Nanobody substitutions against a DUF2000 domain-containing protein

The target, a bacterial DUF2000 domain-containing protein or one domain of it: MYADNELKFVAVLNEKIELPKLLNALGHMVAGLVAQHEDREKMRFLQYHDGSGGLHPAISFYPFIVLKARNGNQIRTLRQQAIEAGIVHCDFVDTMLGASAEDQLAKTRATKEQDLNYFGICLFGEREVIGALTKKFSLFSS

The starting nanobody, numbered sequentially: QVQLVETGGGLVQPGGSLRLSCTASGFSGRIAYMTWYRQAPGKQRELVAVIIVVNDDTNYTDSVRGRFTISRDNTKNMVYLQMNSLKPEDTAVYYCNVNSSSSWGQGTQVTVSS

The two are predicted to dock like this:
């Protein structure tokens, strides 16, 4: 239907959080984003065959861009925009770290949204729409 | 339910200008962004421009950047596309959308020919 690069994945990560936690959060967020998406065929996961005939499952045809935010409040704002727009997203907050899933669920339930520290959010959607929403964030580097 | 009505198309010479309008009605909930798309004969529909309602940030596909301007009426659910320096490759049916909904209007034809 659409031309190449007209959809994209974007993750925005809180630069104040140490990198190992951000890598963990990114993995969880991407898995959650894909798992909850109603129409995974739109994500165009491809099967890659090597020169020996081996199959390497499947990353998306679309680009994945990683950006950085100065703090969790910028991510909170982006999350609210995504909710209002109905854009597929998955976020990761500080209360999702812990000893067990039960602990993480309980801690998150006990914390008001305004008190959560956002580690990251990932989005999937039309390139220009996602680009406009994430325009103020720079590439994640260093 | 959601109804999108596009107007303002027409026949224009290369280098000319047109202003498209779109009225959205029947939409439940908050409009977060508005878009324009176009579809040329035999081609797939492509996004042209987007405006984010909360802060009026915009983005454009590369082929129209600097020539087209998306805007909206903040008192109504209306979106506009000012098209300047029109080229024959801009010939298409233009469609608006809100929040990338599955609802589409009939579109408005823009024809650029000498």

All structures and outcomes here are computed, with binding judged from predicted interfaces rather than measured.

Q: What happens on changing the binder's alanine 32 to methionine and tyrosine 33 to tryptophan?

A: The mutant is expected to be a weaker binder than the reference, meaning the best design so far. In the reference, these CDR1 residues rest on the target's Glu84, Ala85, Ile87 and Val129. The mutant cannot be placed reliably, perhaps because larger side chains crowd this patch.

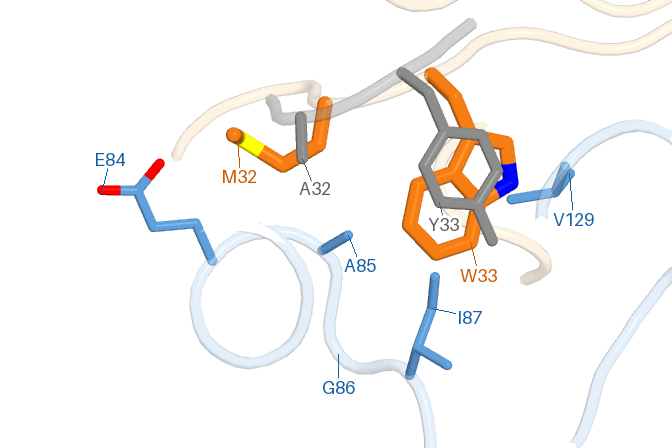
Alanine 32 to methionine and tyrosine 33 to tryptophan near target Glu84, Ala85, Ile87 and Val129, with old side chains gray, new ones orange and the target blue. Only one of the repeated predictions is pictured each time, with dashes for its possible hydrogen bonds; the description keeps to bonds found in a majority of the models.

Q: What about arginine 30 to lysine with aspartate 57 to alanine?

A: The predicted effect is neutral, so the reference stays. Lys30 keeps the positive charge and the salt bridge to target Glu84, while position 57 still only grazes target Ala132. Binder Thr58 gains a backbone hydrogen bond to target Lys135, and binder Gln44 loses one to target Met1.

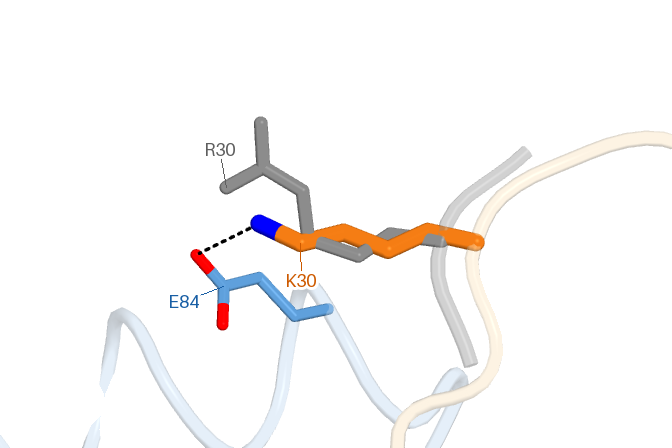
Arginine 30 to lysine beside target Glu84.

Q: How does tyrosine 33 to phenylalanine fare with asparagine 99 to arginine?

A: The pair is expected to reduce affinity. Phe33 keeps the ring but lacks the hydroxyl, and Arg99 adds a long, charged chain in CDR3, where asparagine brushed target Glu84 and Ala85. No dependable binding mode emerges to separate their effects.

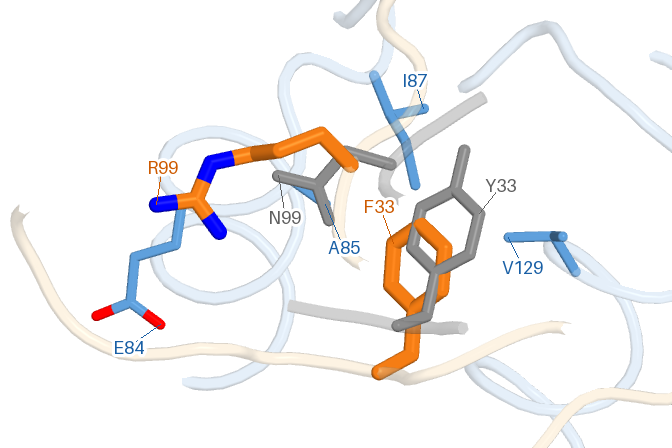
Tyrosine 33 to phenylalanine and asparagine 99 to arginine near target Glu84, Ala85, Ile87 and Val129.

Q: Suppose we change alanine 32 to valine and asparagine 59 to glycine?

A: This mutant is expected to be a much stronger binder and becomes the reference. Val32 retains contact with target Glu84 and Ala85 and also reaches Gln81, plausibly fitting the helix more closely. In CDR2, Gly59 gives up asparagine's packing and hydrogen bond with target Glu128, and binder Gln44 loses its bond to target Met1. Neither substitution can be credited alone.

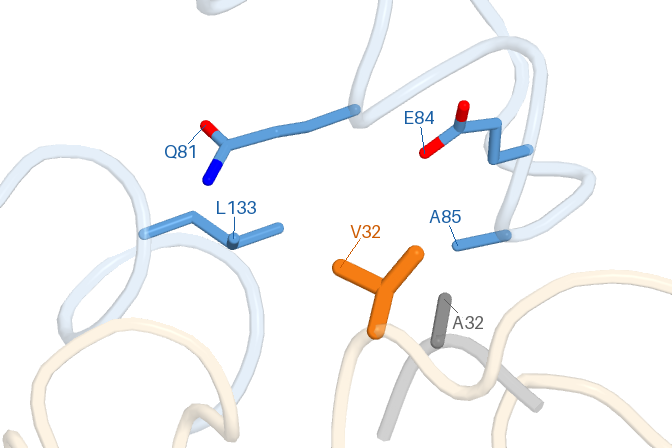
Alanine 32 to valine beside target Gln81, Glu84 and Ala85.

Q: And glycine 59 to asparagine with serine 100 to arginine?

A: The predicted effect is strongly negative. Gly59 only skimmed target Glu128 and Ala132, Ser100 had no consistent partner, and the mutant's placement is uncertain. The starting design docks with Asn59, which casts some suspicion on the bulky Arg100.

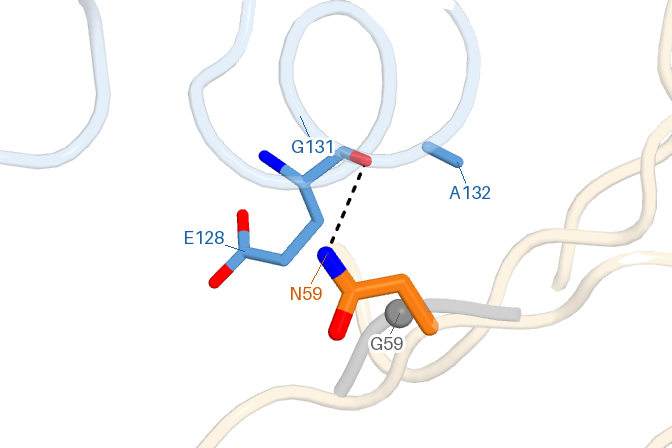
Glycine 59 to asparagine near target Glu128 and Ala132.

Q: What follows from isoleucine 52 to tryptophan and valine 54 to threonine?

A: They are expected to reduce affinity sharply. In CDR2, Ile52 lay against the target's nonpolar Ala132 and Leu133, while Val54 hardly met Gln81. The large indole may not fit, though no credible complex is available to check.

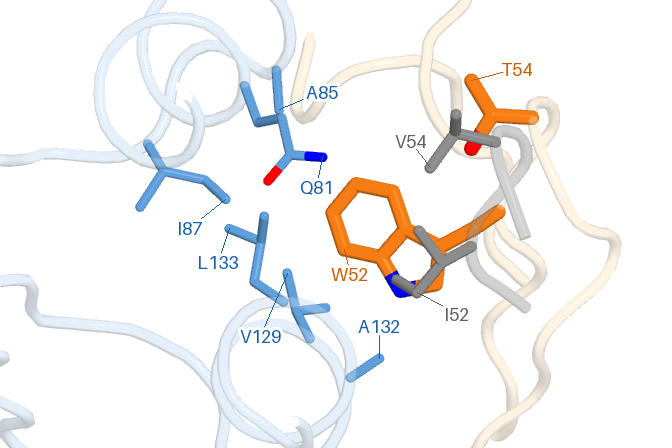
Isoleucine 52 to tryptophan and valine 54 to threonine near target Gln81, Ala132 and Leu133.

Q: How about valine 50 to serine with asparagine 99 to valine?

A: This is expected to be a far weaker binder, with no settled orientation. Val50 covered target Glu128 and Val129, and Asn99 leaned on target Ala85. Serine probably offers too little nonpolar surface, while valine at 99 removes a polar amide.

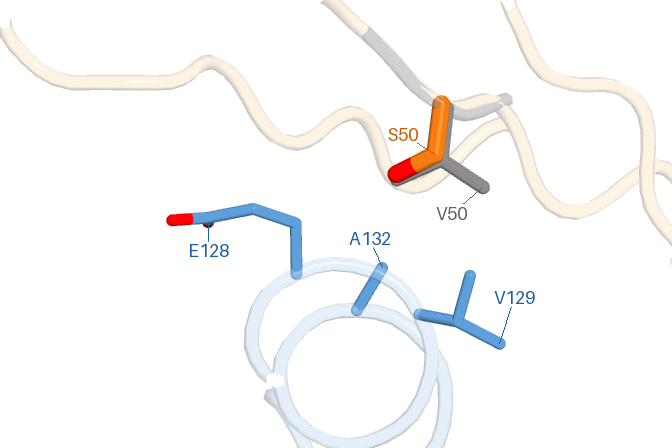
Valine 50 to serine, overlaid on the reference pose, near target Glu128 and Val129.

Q: What do tyrosine 33 to arginine and threonine 35 to isoleucine do?

A: Their predicted effect is heavily negative, and docking becomes unreliable. Tyr33 spanned target Ala85, Ile87 and Val129, a hydrophobic patch unlikely to welcome a charge. Ile35 also adds bulk where threonine just reached target Val129.

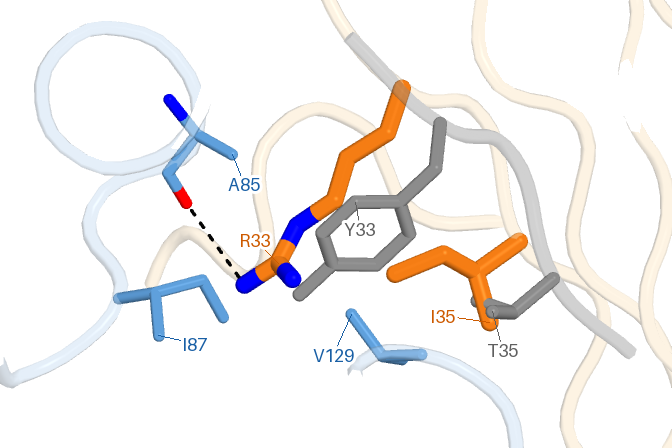
Tyrosine 33 to arginine and threonine 35 to isoleucine near target Ala85, Ile87 and Val129.

Q: Now take arginine 30 to histidine with tyrosine 33 to tryptophan. What happens?

A: The combination is expected to reduce affinity greatly. Histidine, short and mostly uncharged, is an unlikely replacement in the salt bridge to target Glu84. Both Trp33 mutants lack a trustworthy placement, although each carries another substitution.

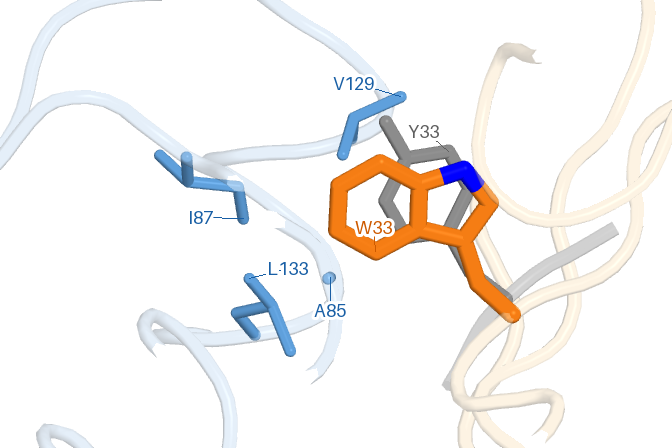
Tyrosine 33 to tryptophan near target Ala85, Ile87 and Val129.

Q: What if we pair tyrosine 33 to alanine with asparagine 99 to tyrosine?

A: The predicted effect is negative. Ala33 loses steady contact, while Tyr99 takes over target Ile87 and Val129 and hydrogen-bonds to Glu126. The binder's framework Tyr37, however, loses its own bond and packing with Glu126, so the relocated ring seems an incomplete replacement.

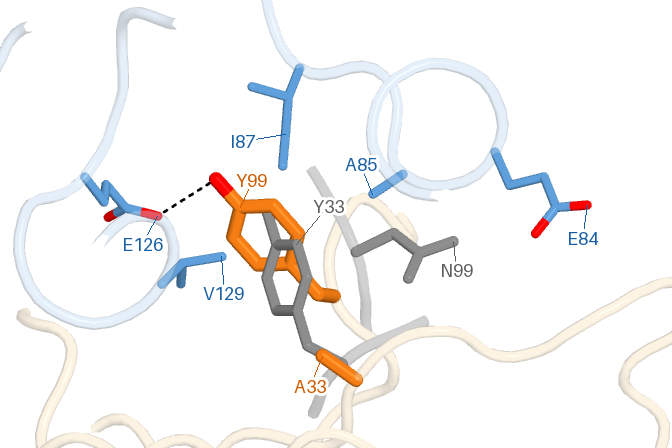
Tyrosine 33 to alanine and asparagine 99 to tyrosine near target Ile87, Glu126 and Val129.

Q: Where do isoleucine 52 to leucine and aspartate 57 to arginine lead?

A: The result is expected to be a much weaker binder, and its position on the target is unresolved. Leucine changes the branching that met target Ala132 and Leu133. Asp57 lay against target Lys135, which may repel an arginine.

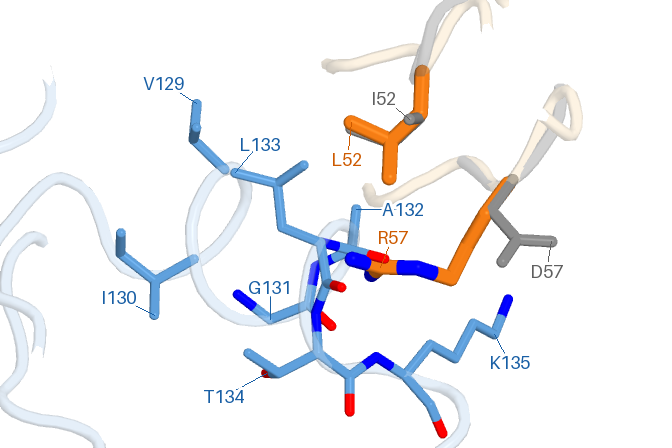
Isoleucine 52 to leucine and aspartate 57 to arginine, overlaid on the reference pose, near target Ala132, Leu133 and Lys135.

Q: What comes of valine 54 to glutamate with aspartate 57 to alanine?

A: The pair is expected to enhance affinity, and this mutant becomes the reference. Glu54 hydrogen-bonds to target Gln81, which valine scarcely reached, while Ala57 keeps only light contact with target Ala132 and Lys135. Binder Arg65 gains a salt bridge to target Glu128, though binder Asp62 now sits near that same negative charge. Ala57 also appeared in the neutral mutant, hinting that Glu54 matters more.

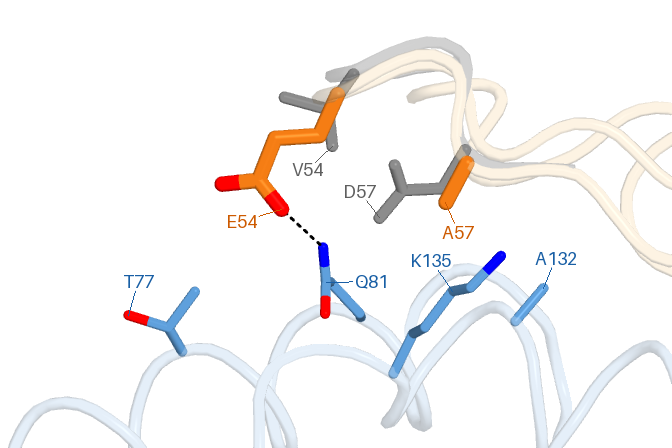
Valine 54 to glutamate and aspartate 57 to alanine near target Gln81, Ala132 and Lys135.

Q: How do valine 50 to leucine and asparagine 99 to histidine compare?

A: Their predicted effect is strongly negative, with no reliable complex. Leucine may be too long for the space over target Glu128 and Val129. Histidine may disturb the hydrogen bond that Asn99 makes in this reference to the backbone of target Glu84.

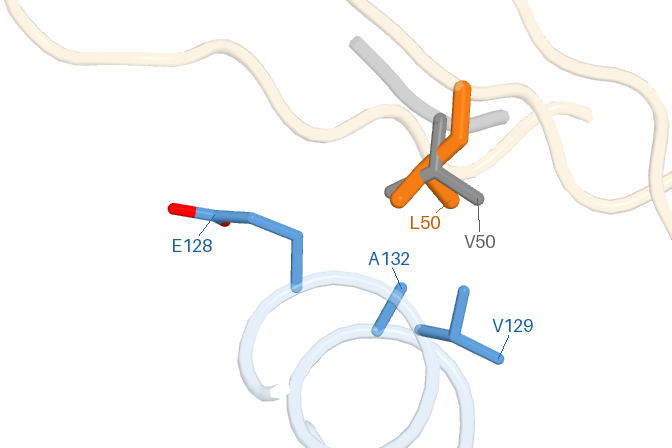
Valine 50 to leucine near target Glu128 and Val129.

Q: What about isoleucine 52 to threonine with threonine 58 to aspartate?

A: These are expected to reduce affinity substantially. Thr52 still meets target Ala132 and Leu133, and Asp58 turns a glancing contact with target Lys135 into a salt bridge and a backbone hydrogen bond. Binder Tyr33, however, loses target Ile87. Poorer hydrophobic packing may outweigh the polar gains.

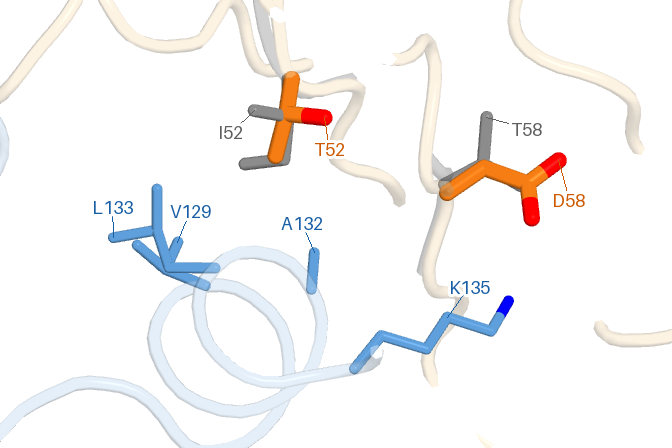
Isoleucine 52 to threonine and threonine 58 to aspartate near target Ala132, Leu133 and Lys135.

Q: Suppose we change valine 32 to alanine and glutamate 54 to valine?

A: The mutant is expected to be a far weaker binder and has no clear docking position. Both reversions remove groups that reached target Gln81, one by packing and one by hydrogen bonding. That suggests Gly59 and Ala57 alone cannot sustain the gains.

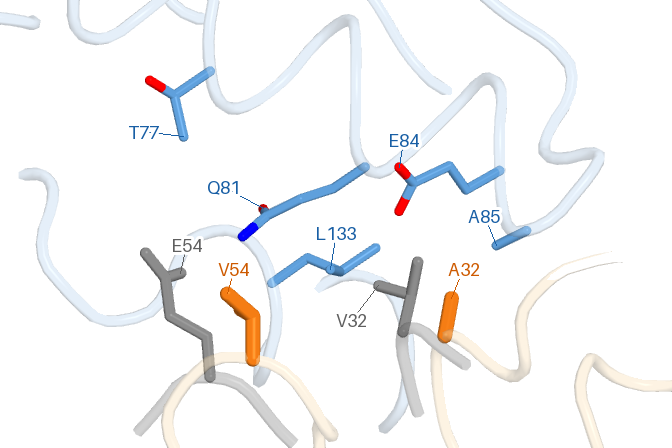
Valine 32 to alanine and glutamate 54 to valine near target Gln81, Glu84 and Ala85.

Q: What is the effect of arginine 30 to tyrosine with isoleucine 52 to glutamine?

A: The predicted effect is markedly negative, and the placement is doubtful. Tyrosine cannot form the salt bridge to target Glu84, and glutamine brings a polar group to target Ala132 and Leu133. Either could be responsible.

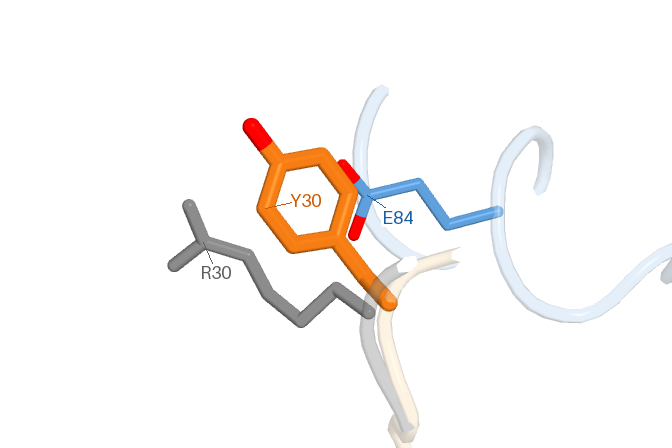
Arginine 30 to tyrosine, overlaid on the reference pose, beside target Glu84.

The best design carries Val32, Glu54, Ala57 and Gly59. It is expected to be a much stronger binder than the start, with a moderately confident predicted interface.

Its sequence: QVQLVETGGGLVQPGGSLRLSCTASGFSGRIVYMTWYRQAPGKQRELVAVIIVENDATGYTDSVRGRFTISRDNTKNMVYLQMNSLKPEDTAVYYCNVNSSSSWGQGTQVTVSS

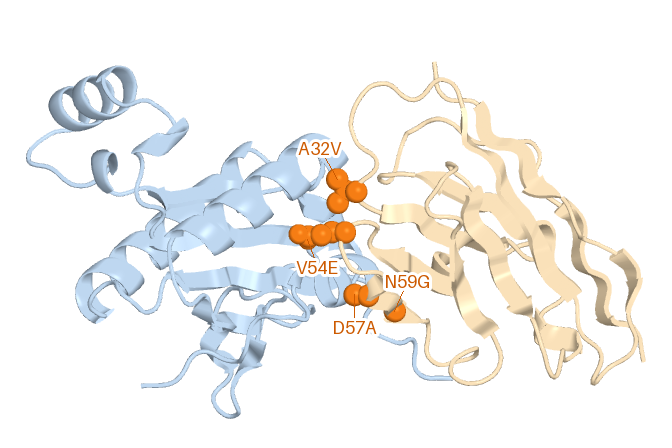
The final complex, with the target pale blue, the binder pale orange and side chains that differ from the start as orange spheres.

The predictions favor a closely fitted hydrophobic center: binder Tyr33 on target Ala85, Ile87 and Val129, Val50 on target Glu128 and Val129, and Ile52 on target Ala132 and Leu133. Along the target helix bearing Gln81, Glu84 and Ala85, they favor a compact valine at binder position 32, a hydrogen-bonding glutamate at 54, a positive arginine or lysine at 30 and asparagine at 99. The framework contributes too, with Tyr37 and Leu47 on target Glu126, Arg65 paired with target Glu128, and Asp62 with target Arg127. Small residues are accommodated at binder positions 57 and 59.

The predictions disfavor extra bulk, charge or polarity in the center, and even conservative substitutions at binder positions 33, 50 and 52 occur only in mutants expected to be weaker. Since all substitutions come in pairs, these preferences remain inferences.